The target was an HPr family phosphocarrier protein from Neobacillus.

Target sequence: MMQQTVELNNMDVLGLKPITQLVQEASRFHSEISLTHKGRKVNLKSLLGVTTLMLGNKQKVTIETSGQDEKEALEHLLKKLESFS

Starting minibinder sequence: HPPSPATRERILRMLIHLVEHEPHAMLRLHTAYRRARAAGLSDEETKAELRKVASPGIADFFHDVFSALTEEQQQEFQRAIERALQ

This is the structural model for those sequences.
């Protein structure tokens, strides 16, 4: 199991573009992947789940990956989040 | 204050996008919401009904964003579900 906390930029849940892209990227990995914000944890492979977090700029979230590709998954998702700036 | 018309429109687009990706989950939530409102249930009672078909976070989220829509926007959402399930 691996995890990292990051600060979000250009994350507008009502526009859906960044969230849809993030969910699509997460879905490519075998690992279980969760996103936590303010103590609420959701499956990062679930568009509905992530949308309920109502994410926005300057918010801190924690990504957790657990499985056979957990390191690759975390690294790719962190790069994806950085690309939203 | 109630959300602005622009915010309501963005909420509607968000909900329609969710229908396109998770139509059965959105149908279950919408059906439970409509039945609760037709029965005259309060906001809290409606959330309790939604929690029977979704996790508490999803149920509360759906209630809060869907109840902010106008009646016309709620009808547009219903048509989106109908299209997605055909």
């Amino acid at each position: 199991m691996m995890q990292q906390t990051v600060e979000l930029n250009n994350m507008d849940v009502l526009g859906l573009k960044p969230i849809t892209q993030l969910v699509q990227e997460a879905s490519r990995f075998h690992s279980e992947i969760s996103l936590t914000h303010k103590g609420r944890k959701v499956n990062l492979k679930s568009l509905l789940g992530v949308t309920t977090l109502m994410l926005g700029n300057k918010q801190k979230v924690t990504i957790e990956t657990s499985g056979q590709d957990e390191k690759e998954a975390l690294e790719h998702l962190l790069k994806k989040l950085e690309s939203f700036s | 204050h109630p959300p602005s018309p622009a915010t309501r429109e963005r909420i509607l687009r968000m909900l329609i996008h969710l229908v396109e990706h998770e139509p059965h989950a959105m149908l279950r939530l919408h059906t439970a919401y409509r039945r609760a409102r037709a029965a005259g249930l309060s906001d809290e009672e409606t959330k309790a009904e939604l929690r029977k078909v979704a996790s508490p976070g999803i149920a509360d989220f759906f209630h809060d964003v869907f109840s902010a829509l106008t009646e016309e926007q709620q009808q547009e959402f219903q048509r989106a579900i109908e299209r997605a399930l055909q």

Every structure and outcome here came from computational prediction, and none was measured in an experiment.

The first step made the substitution L18H in the binder's first helix, where Leu18 had rested against the target's Leu47, Leu48 and Thr51. The modelled interaction got weaker, so the starting design remained the incumbent, the best design so far. The variant could not be placed reliably on the target, leaving its contacts unknown. A polar imidazole ring probably suited the two target leucines less well than an aliphatic side chain did.

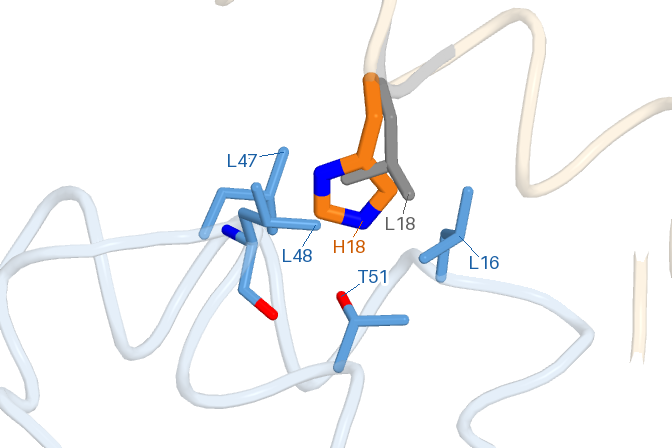
L18H is laid onto the starting pose, with the old side chain in gray, the new one in orange and the target's Leu16, Leu47, Leu48 and Thr51 in blue. These views use one predicted model apiece and draw its polar contacts as dashes; the description keeps to bonds found in a majority of the models.

The second step combined H17L, E22P and A25L. The binder's His17 had touched target Leu16 and hydrogen-bonded to Thr20. Its loop residue Glu22 had lain against target Leu48 and bonded to that residue's backbone, while Ala25, in helix 2, only grazed the same leucine. The set was predicted to be deleterious, and no dependable complex emerged. Neither leucine nor proline can form side-chain hydrogen bonds, which may have mattered, although no substitution could be blamed individually.

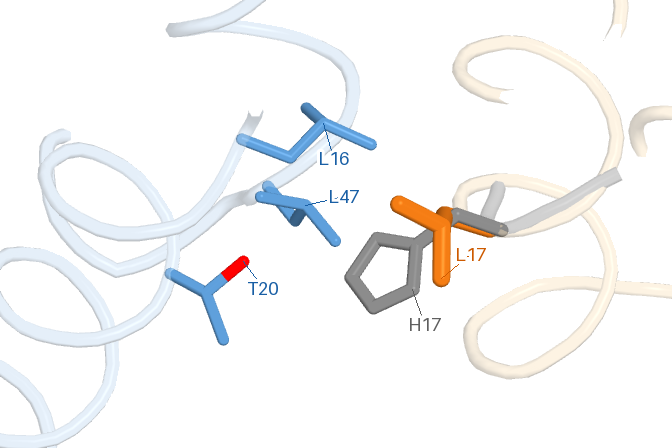
H17L is overlaid on the starting pose beside target Leu16, Thr20 and Leu47.

Next came R10N, E22V, A25L and F61A. In the binder, Arg10 had formed a salt bridge with target Asp12 and touched Leu14, Glu22 and Ala25 had bordered target Leu48, and Phe61 in helix 4 had covered target Thr51, Thr52 and Met54. This variant was predicted to bind more weakly. Its position was uncertain, but losing a large aromatic surface along with polar contacts was a plausible cause.

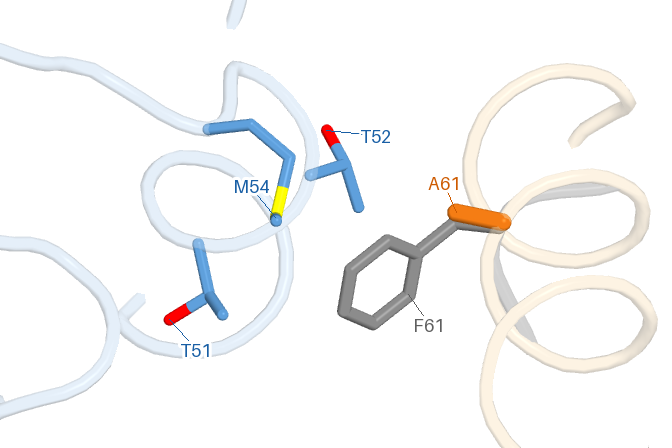
F61A is set on the starting pose near target Thr51, Thr52 and Met54.

The fourth step introduced H17Y, A25E and M26L. Binder His17 had engaged target Leu16 and Thr20, while Met26 had leaned on target Leu48 and Ala25 had just reached it. The modelled interaction got stronger, and all three substitutions passed into a new incumbent. Tyr17 kept the Leu16 contact and the hydrogen bond to Thr20, Glu25 settled against Leu48, and Leu26 only brushed it. Elsewhere, binder Glu22 gained a hydrogen bond to the backbone of target Leu47 but stopped packing against Leu48, and binder Ile58 reached target Gly49. The salt bridge from Arg10 to target Asp12 disappeared, as did the contact of Met14 with target Leu14. A larger ring at position 17 and a longer side chain at 25 may have fitted the surface better, though the credit belonged to the set.

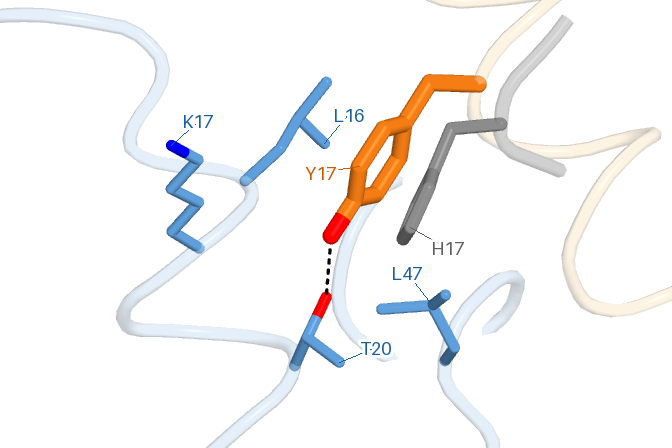
H17Y is shown with target Leu16, Lys17, Thr20 and Leu47.

The fifth step made L27R in helix 2, where binder Leu27 had no persistent contact with the target. The substitution was predicted to be neutral and was not kept. Arg27 also stayed clear of the target, which probably explained why such a large change in chemistry mattered so little.

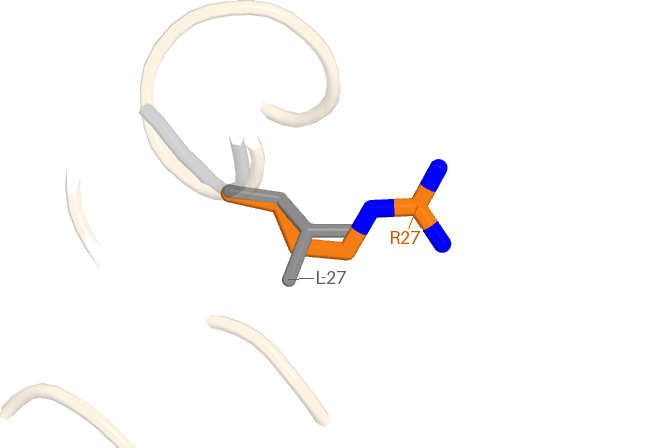
L27R is shown, with no target residue near enough to draw.

The sixth step brought together Y17F, H21L, E25Y and G57N. On the binder, Tyr17 had met target Leu16 and Thr20, His21 had touched target Leu47, Glu25 had touched target Leu48, and Gly57 had skimmed target Arg40 and Thr52. Predicted binding became much weaker, with no trustworthy arrangement of the two chains. Phenylalanine lacks the hydroxyl with which tyrosine can bond to Thr20, but the other three substitutions could have contributed as much.

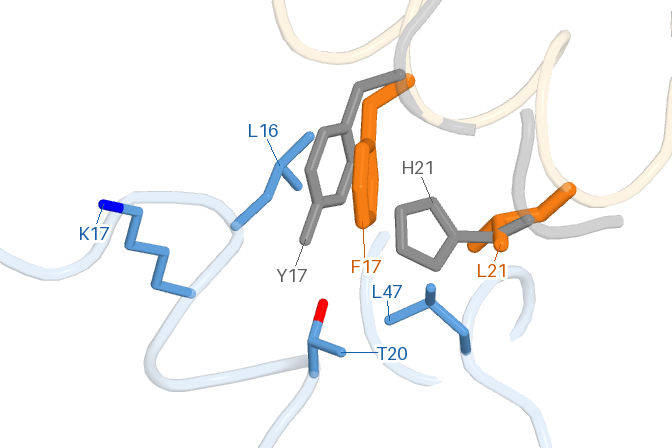
Y17F and H21L appear beside target Leu16, Lys17, Thr20 and Leu47.

Y17T, L18A, H21Y and F61S followed. Along helix 1, binder Tyr17, Leu18 and His21 had together covered target Leu16, Thr20, Leu47, Leu48 and Thr51, while Phe61 had lain over target Thr51, Thr52 and Met54. The combination was predicted to be deleterious. The binding geometry was unresolved, but three of the four side chains had shrunk, so lost nonpolar packing was a reasonable inference.

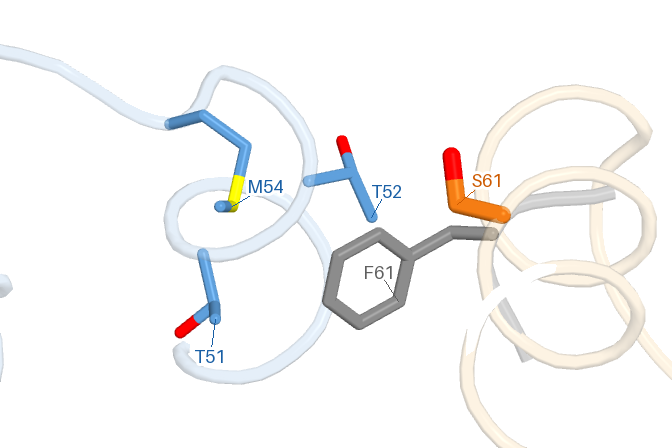
F61S is laid onto the incumbent's pose by target Thr51, Thr52 and Met54.

The eighth step made L18Y, H21N and E22Y. All three original binder residues had touched target Leu47. Leu18 had also reached target Leu48 and Thr51, and Glu22 had hydrogen-bonded to the backbone of both leucines. The modelled interaction got far weaker and yielded no reliable contacts. Tyrosine may have been too bulky for the space at position 18, and at 22 it removed a carboxylate, a group well suited to accepting hydrogen bonds from backbone amides.

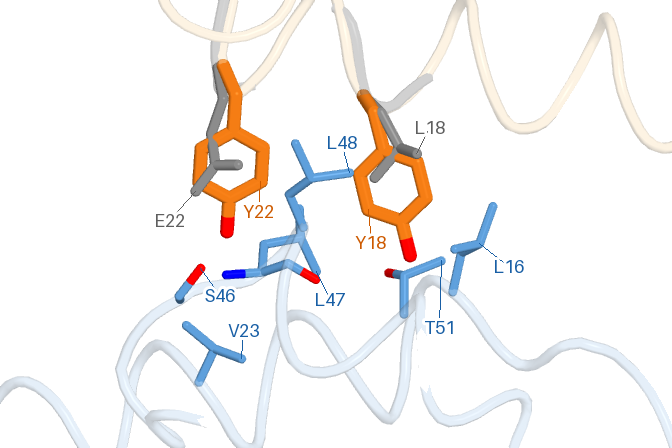
L18Y and E22Y are overlaid on the incumbent's pose, with target residues including Leu47, Leu48 and Thr51.

The ninth step combined M14A, E22A and L29R. Binder Met14 had spanned target Leu16 and Thr51, Glu22 had held the target backbone at Leu47 and Leu48, and binder Leu29 had made glancing contact with Leu48. The variant was predicted to bind much more weakly and had no well-defined placement. The alanines presumably gave up packing and hydrogen bonds, while arginine may have brought a charge too close to a nonpolar patch.

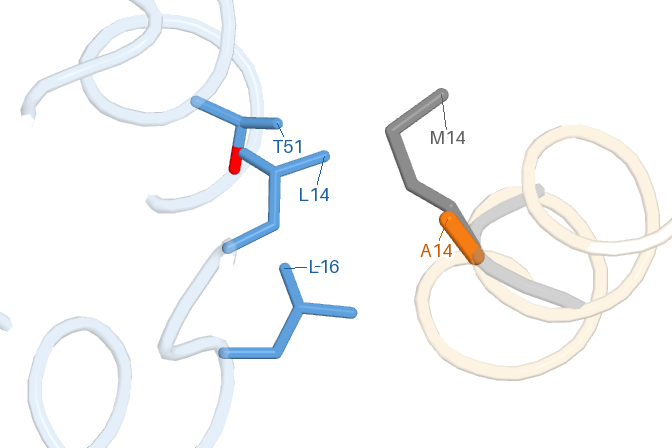
M14A is set on the incumbent's pose near target Leu14, Leu16 and Thr51.

Then came Y17V, L18Q and I58E. Binder Tyr17 had engaged target Leu16 and Thr20, Leu18 had sat against target Leu47, Leu48 and Thr51, and Ile58 in helix 4 had met target Leu48 and Gly49. These substitutions were predicted to be strongly deleterious. No convincing complex was available to inspect, but two hydrophobic neighbours of Leu48 had become polar or charged. Such groups are costly to remove from water unless they find polar partners, which a leucine side chain cannot supply.

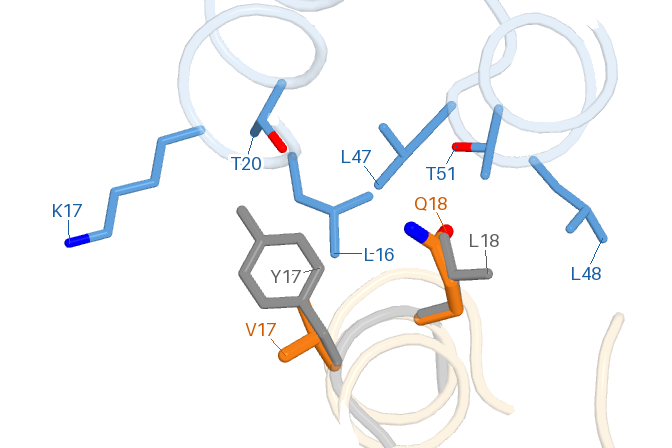
L18Q and Y17V are laid onto the incumbent's pose among target Leu16, Thr20, Leu47, Leu48 and Thr51.

The eleventh step made E25A alone, restoring the starting residue where binder Glu25 had rested on target Leu48. The modelled interaction got much weaker, and the binder's placement became uncertain. This isolated Glu25 as important to the incumbent, perhaps because its methylene groups reached a leucine that alanine could hardly touch. The starting design had formed a modelled interface with Ala25, however, so the need for glutamate probably depended on the surrounding sequence.

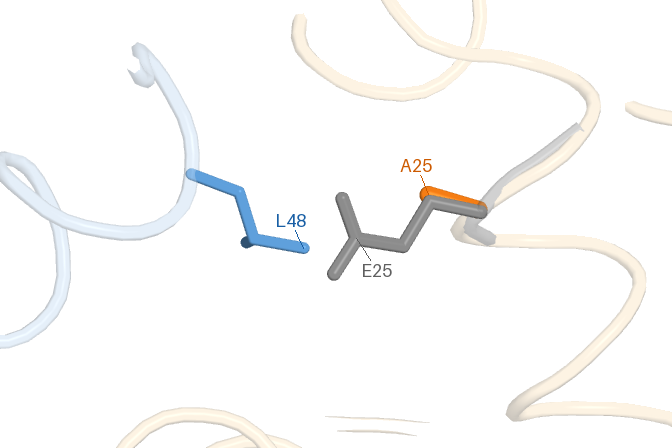
E25A is overlaid on the incumbent's pose next to target Leu48.

The twelfth step introduced M14E, H21N, L26F and I58H. In the binder, Met14 had contacted target Leu16 and Thr51, His21 had met target Leu47, Leu26 had grazed target Leu48, and Ile58 had lain against Leu48 and Gly49. Predicted binding fell sharply, with no dependable docking arrangement. Polar groups at positions 14 and 58 probably matched their leucine partners poorly, although their effects could not be separated from the rest.

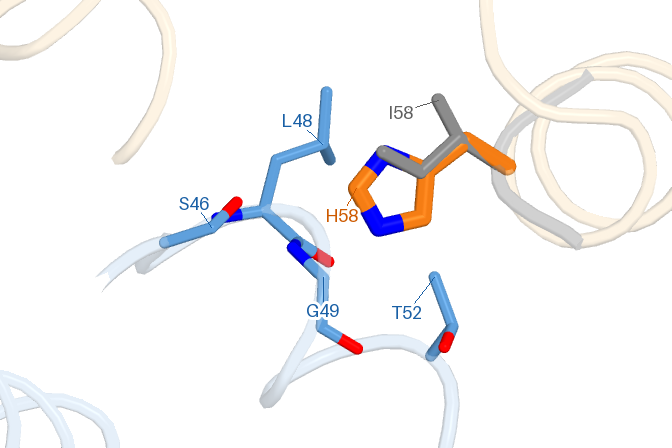
I58H is set on the incumbent's pose near target Ser46, Leu48, Gly49 and Thr52.

In the thirteenth step, F61T replaced the binder ring that had covered target Thr51, Thr52 and Met54. The variant was predicted to bind far more weakly. Its contacts could not be assigned, but a short, branched threonine seemed unlikely to span the same patch. Alanine and serine at this position had also appeared in losing variants. The serine-containing set had suffered less than this single substitution, a warning against treating predicted effects as additive.

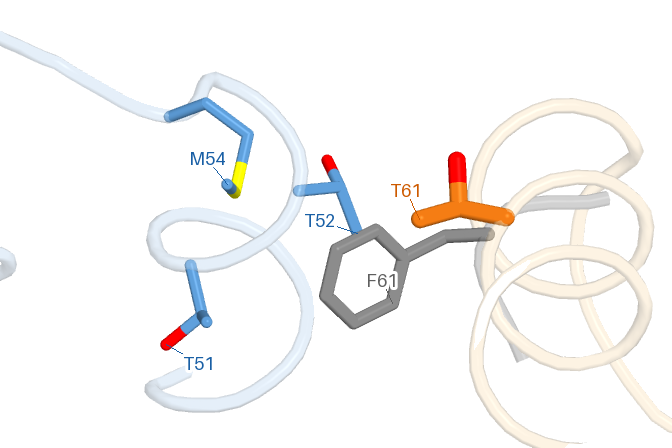
F61T is laid onto the incumbent's pose beside target Thr51, Thr52 and Met54.

The fourteenth step made Q74L in helix 5, where binder Gln74 had no regular contact with the target. The modelled interaction got much stronger, and this variant became the incumbent. Leu74 made no regular contact either, yet the interface shifted. Binder His21 gained packing against target Thr20, and Glu22 and Leu26 against target Leu48. Binder Leu18 lost touch with target Thr51, and Glu22 lost its hydrogen bonds to the target backbone, so those bonds were evidently dispensable in this design. Leucine might have steadied the binder's own helices, but the contacts did not explain the size of the gain.

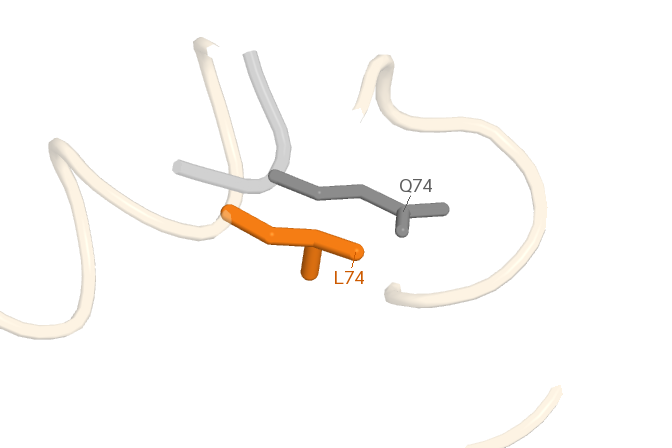
Q74L is shown, with no target residue within drawing range.

A38R came next, at a binder position in helix 2 where alanine had made no lasting contact with the target. Predicted binding was essentially unchanged, and the incumbent stayed. Arg38 found no target partner, consistent with a tolerant site outside the interface.

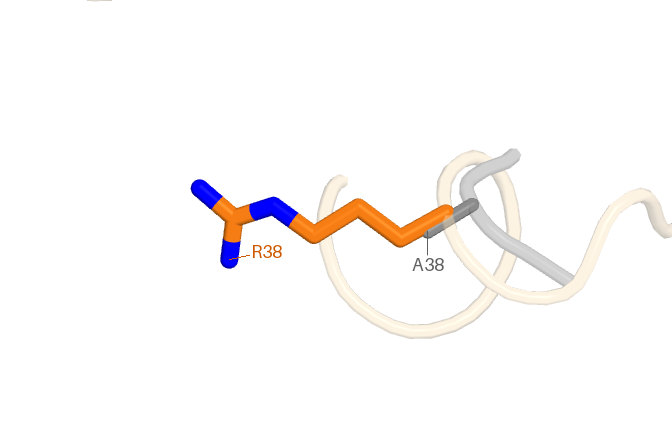
A38R appears with no target residue close enough to include.

The sixteenth step combined L27R and A38R with L50M in helix 3 and A54D in a loop. None of the four original binder residues had consistently touched the target. The set was predicted to be beneficial, and all four were carried forward. The new residues also lacked consistent target contacts, so the interface offered no direct explanation. Each arginine had been neutral alone, which suggested a role for Met50, Asp54 or the combination, perhaps through the binder's fold.

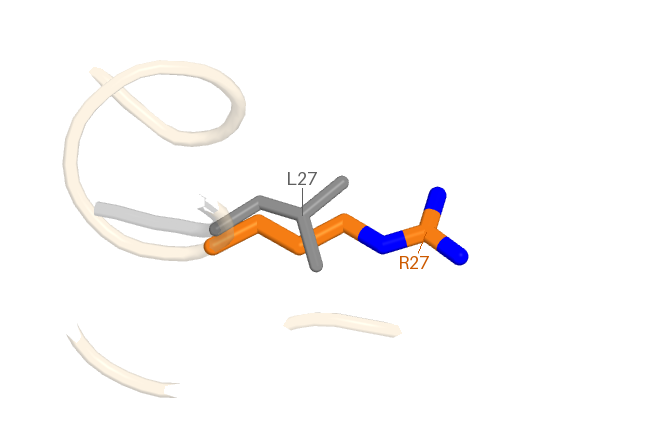
L27R is shown in close-up, with no target residue near enough to appear.

The seventeenth step made Y17I, I58S, F61S and F62Y. Binder Tyr17 had by then lain against target Leu16 and Lys17 while bonding to Thr20. In helix 4, Ile58 had touched target Leu48 and Gly49, Phe61 had covered target Thr51, Thr52 and Met54, and Phe62 had met Leu48. The modelled interaction got far weaker, leaving no credible pose. The serines probably stripped much of the hydrophobic face from helix 4, and isoleucine could not replace the tyrosine's hydrogen bond.

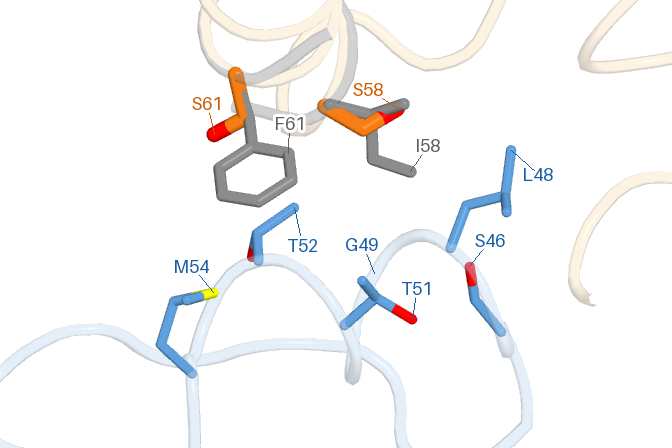
F61S and I58S are overlaid on the incumbent's pose near target Leu48, Gly49, Thr51, Thr52 and Met54.

The eighteenth step introduced M14R, Y17E, L26K and F62Y. Binder Met14 had touched target Leu16, Tyr17 had engaged target Leu16, Lys17 and Thr20, and binder Leu26 and Phe62 had both rested on target Leu48. The variant was predicted to bind much more weakly and could not be positioned with confidence. Three new charges at sites facing leucines were the likely burden, and any attraction between Glu17 and the target's Lys17 apparently failed to compensate.

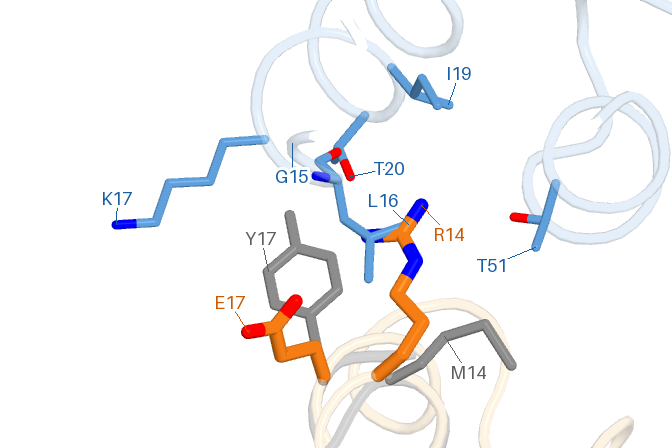
M14R and Y17E are set on the incumbent's pose, with target residues including Leu16, Lys17, Thr20 and Thr51.

The best design overall came from the sixteenth step and carried H17Y, A25E, M26L, L27R, A38R, L50M, A54D and Q74L. Its interface was modelled with confidence, and it was predicted to bind far more tightly than the starting design.

Final sequence: HPPSPATRERILRMLIYLVEHEPHELRRLHTAYRRARRAGLSDEETKAEMRKVDSPGIADFFHDVFSALTEEQLQEFQRAIERALQ

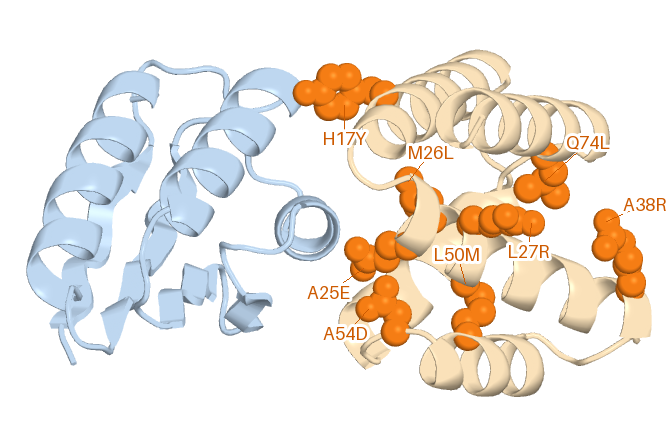
The whole final complex is shown with the target in pale blue, the binder in pale orange and the side chains that differ from the start as orange spheres.

Taken together, the predictions favored a binder that covered the target's Leu16, Leu47 and especially Leu48 with nonpolar surface. Binder Leu18, Leu26, Ile58 and Phe62 surrounded Leu48, joined by the long side chains of Glu22 and Glu25. Binder Met14 covered target Leu16, and His21 lay against target Thr20 and Leu47. Position 17 appeared to suit a ring that could both pack against target Leu16 and hydrogen-bond to Thr20. Single substitutions gave the clearest support for leucine at binder position 18, glutamate over alanine at 25, and a large hydrophobic ring at 61 over target Thr51, Thr52 and Met54.

The predictions disfavored shrinking these side chains or putting polar and charged groups at binder positions 14, 18, 26, 58 and 61, though much of that evidence came from combined substitutions. They did not require the salt bridge to target Asp12 or the backbone hydrogen bonds made by binder Glu22. They also favored some changes outside the interface, most clearly leucine at binder position 74, in designs that kept the hydrophobic face intact.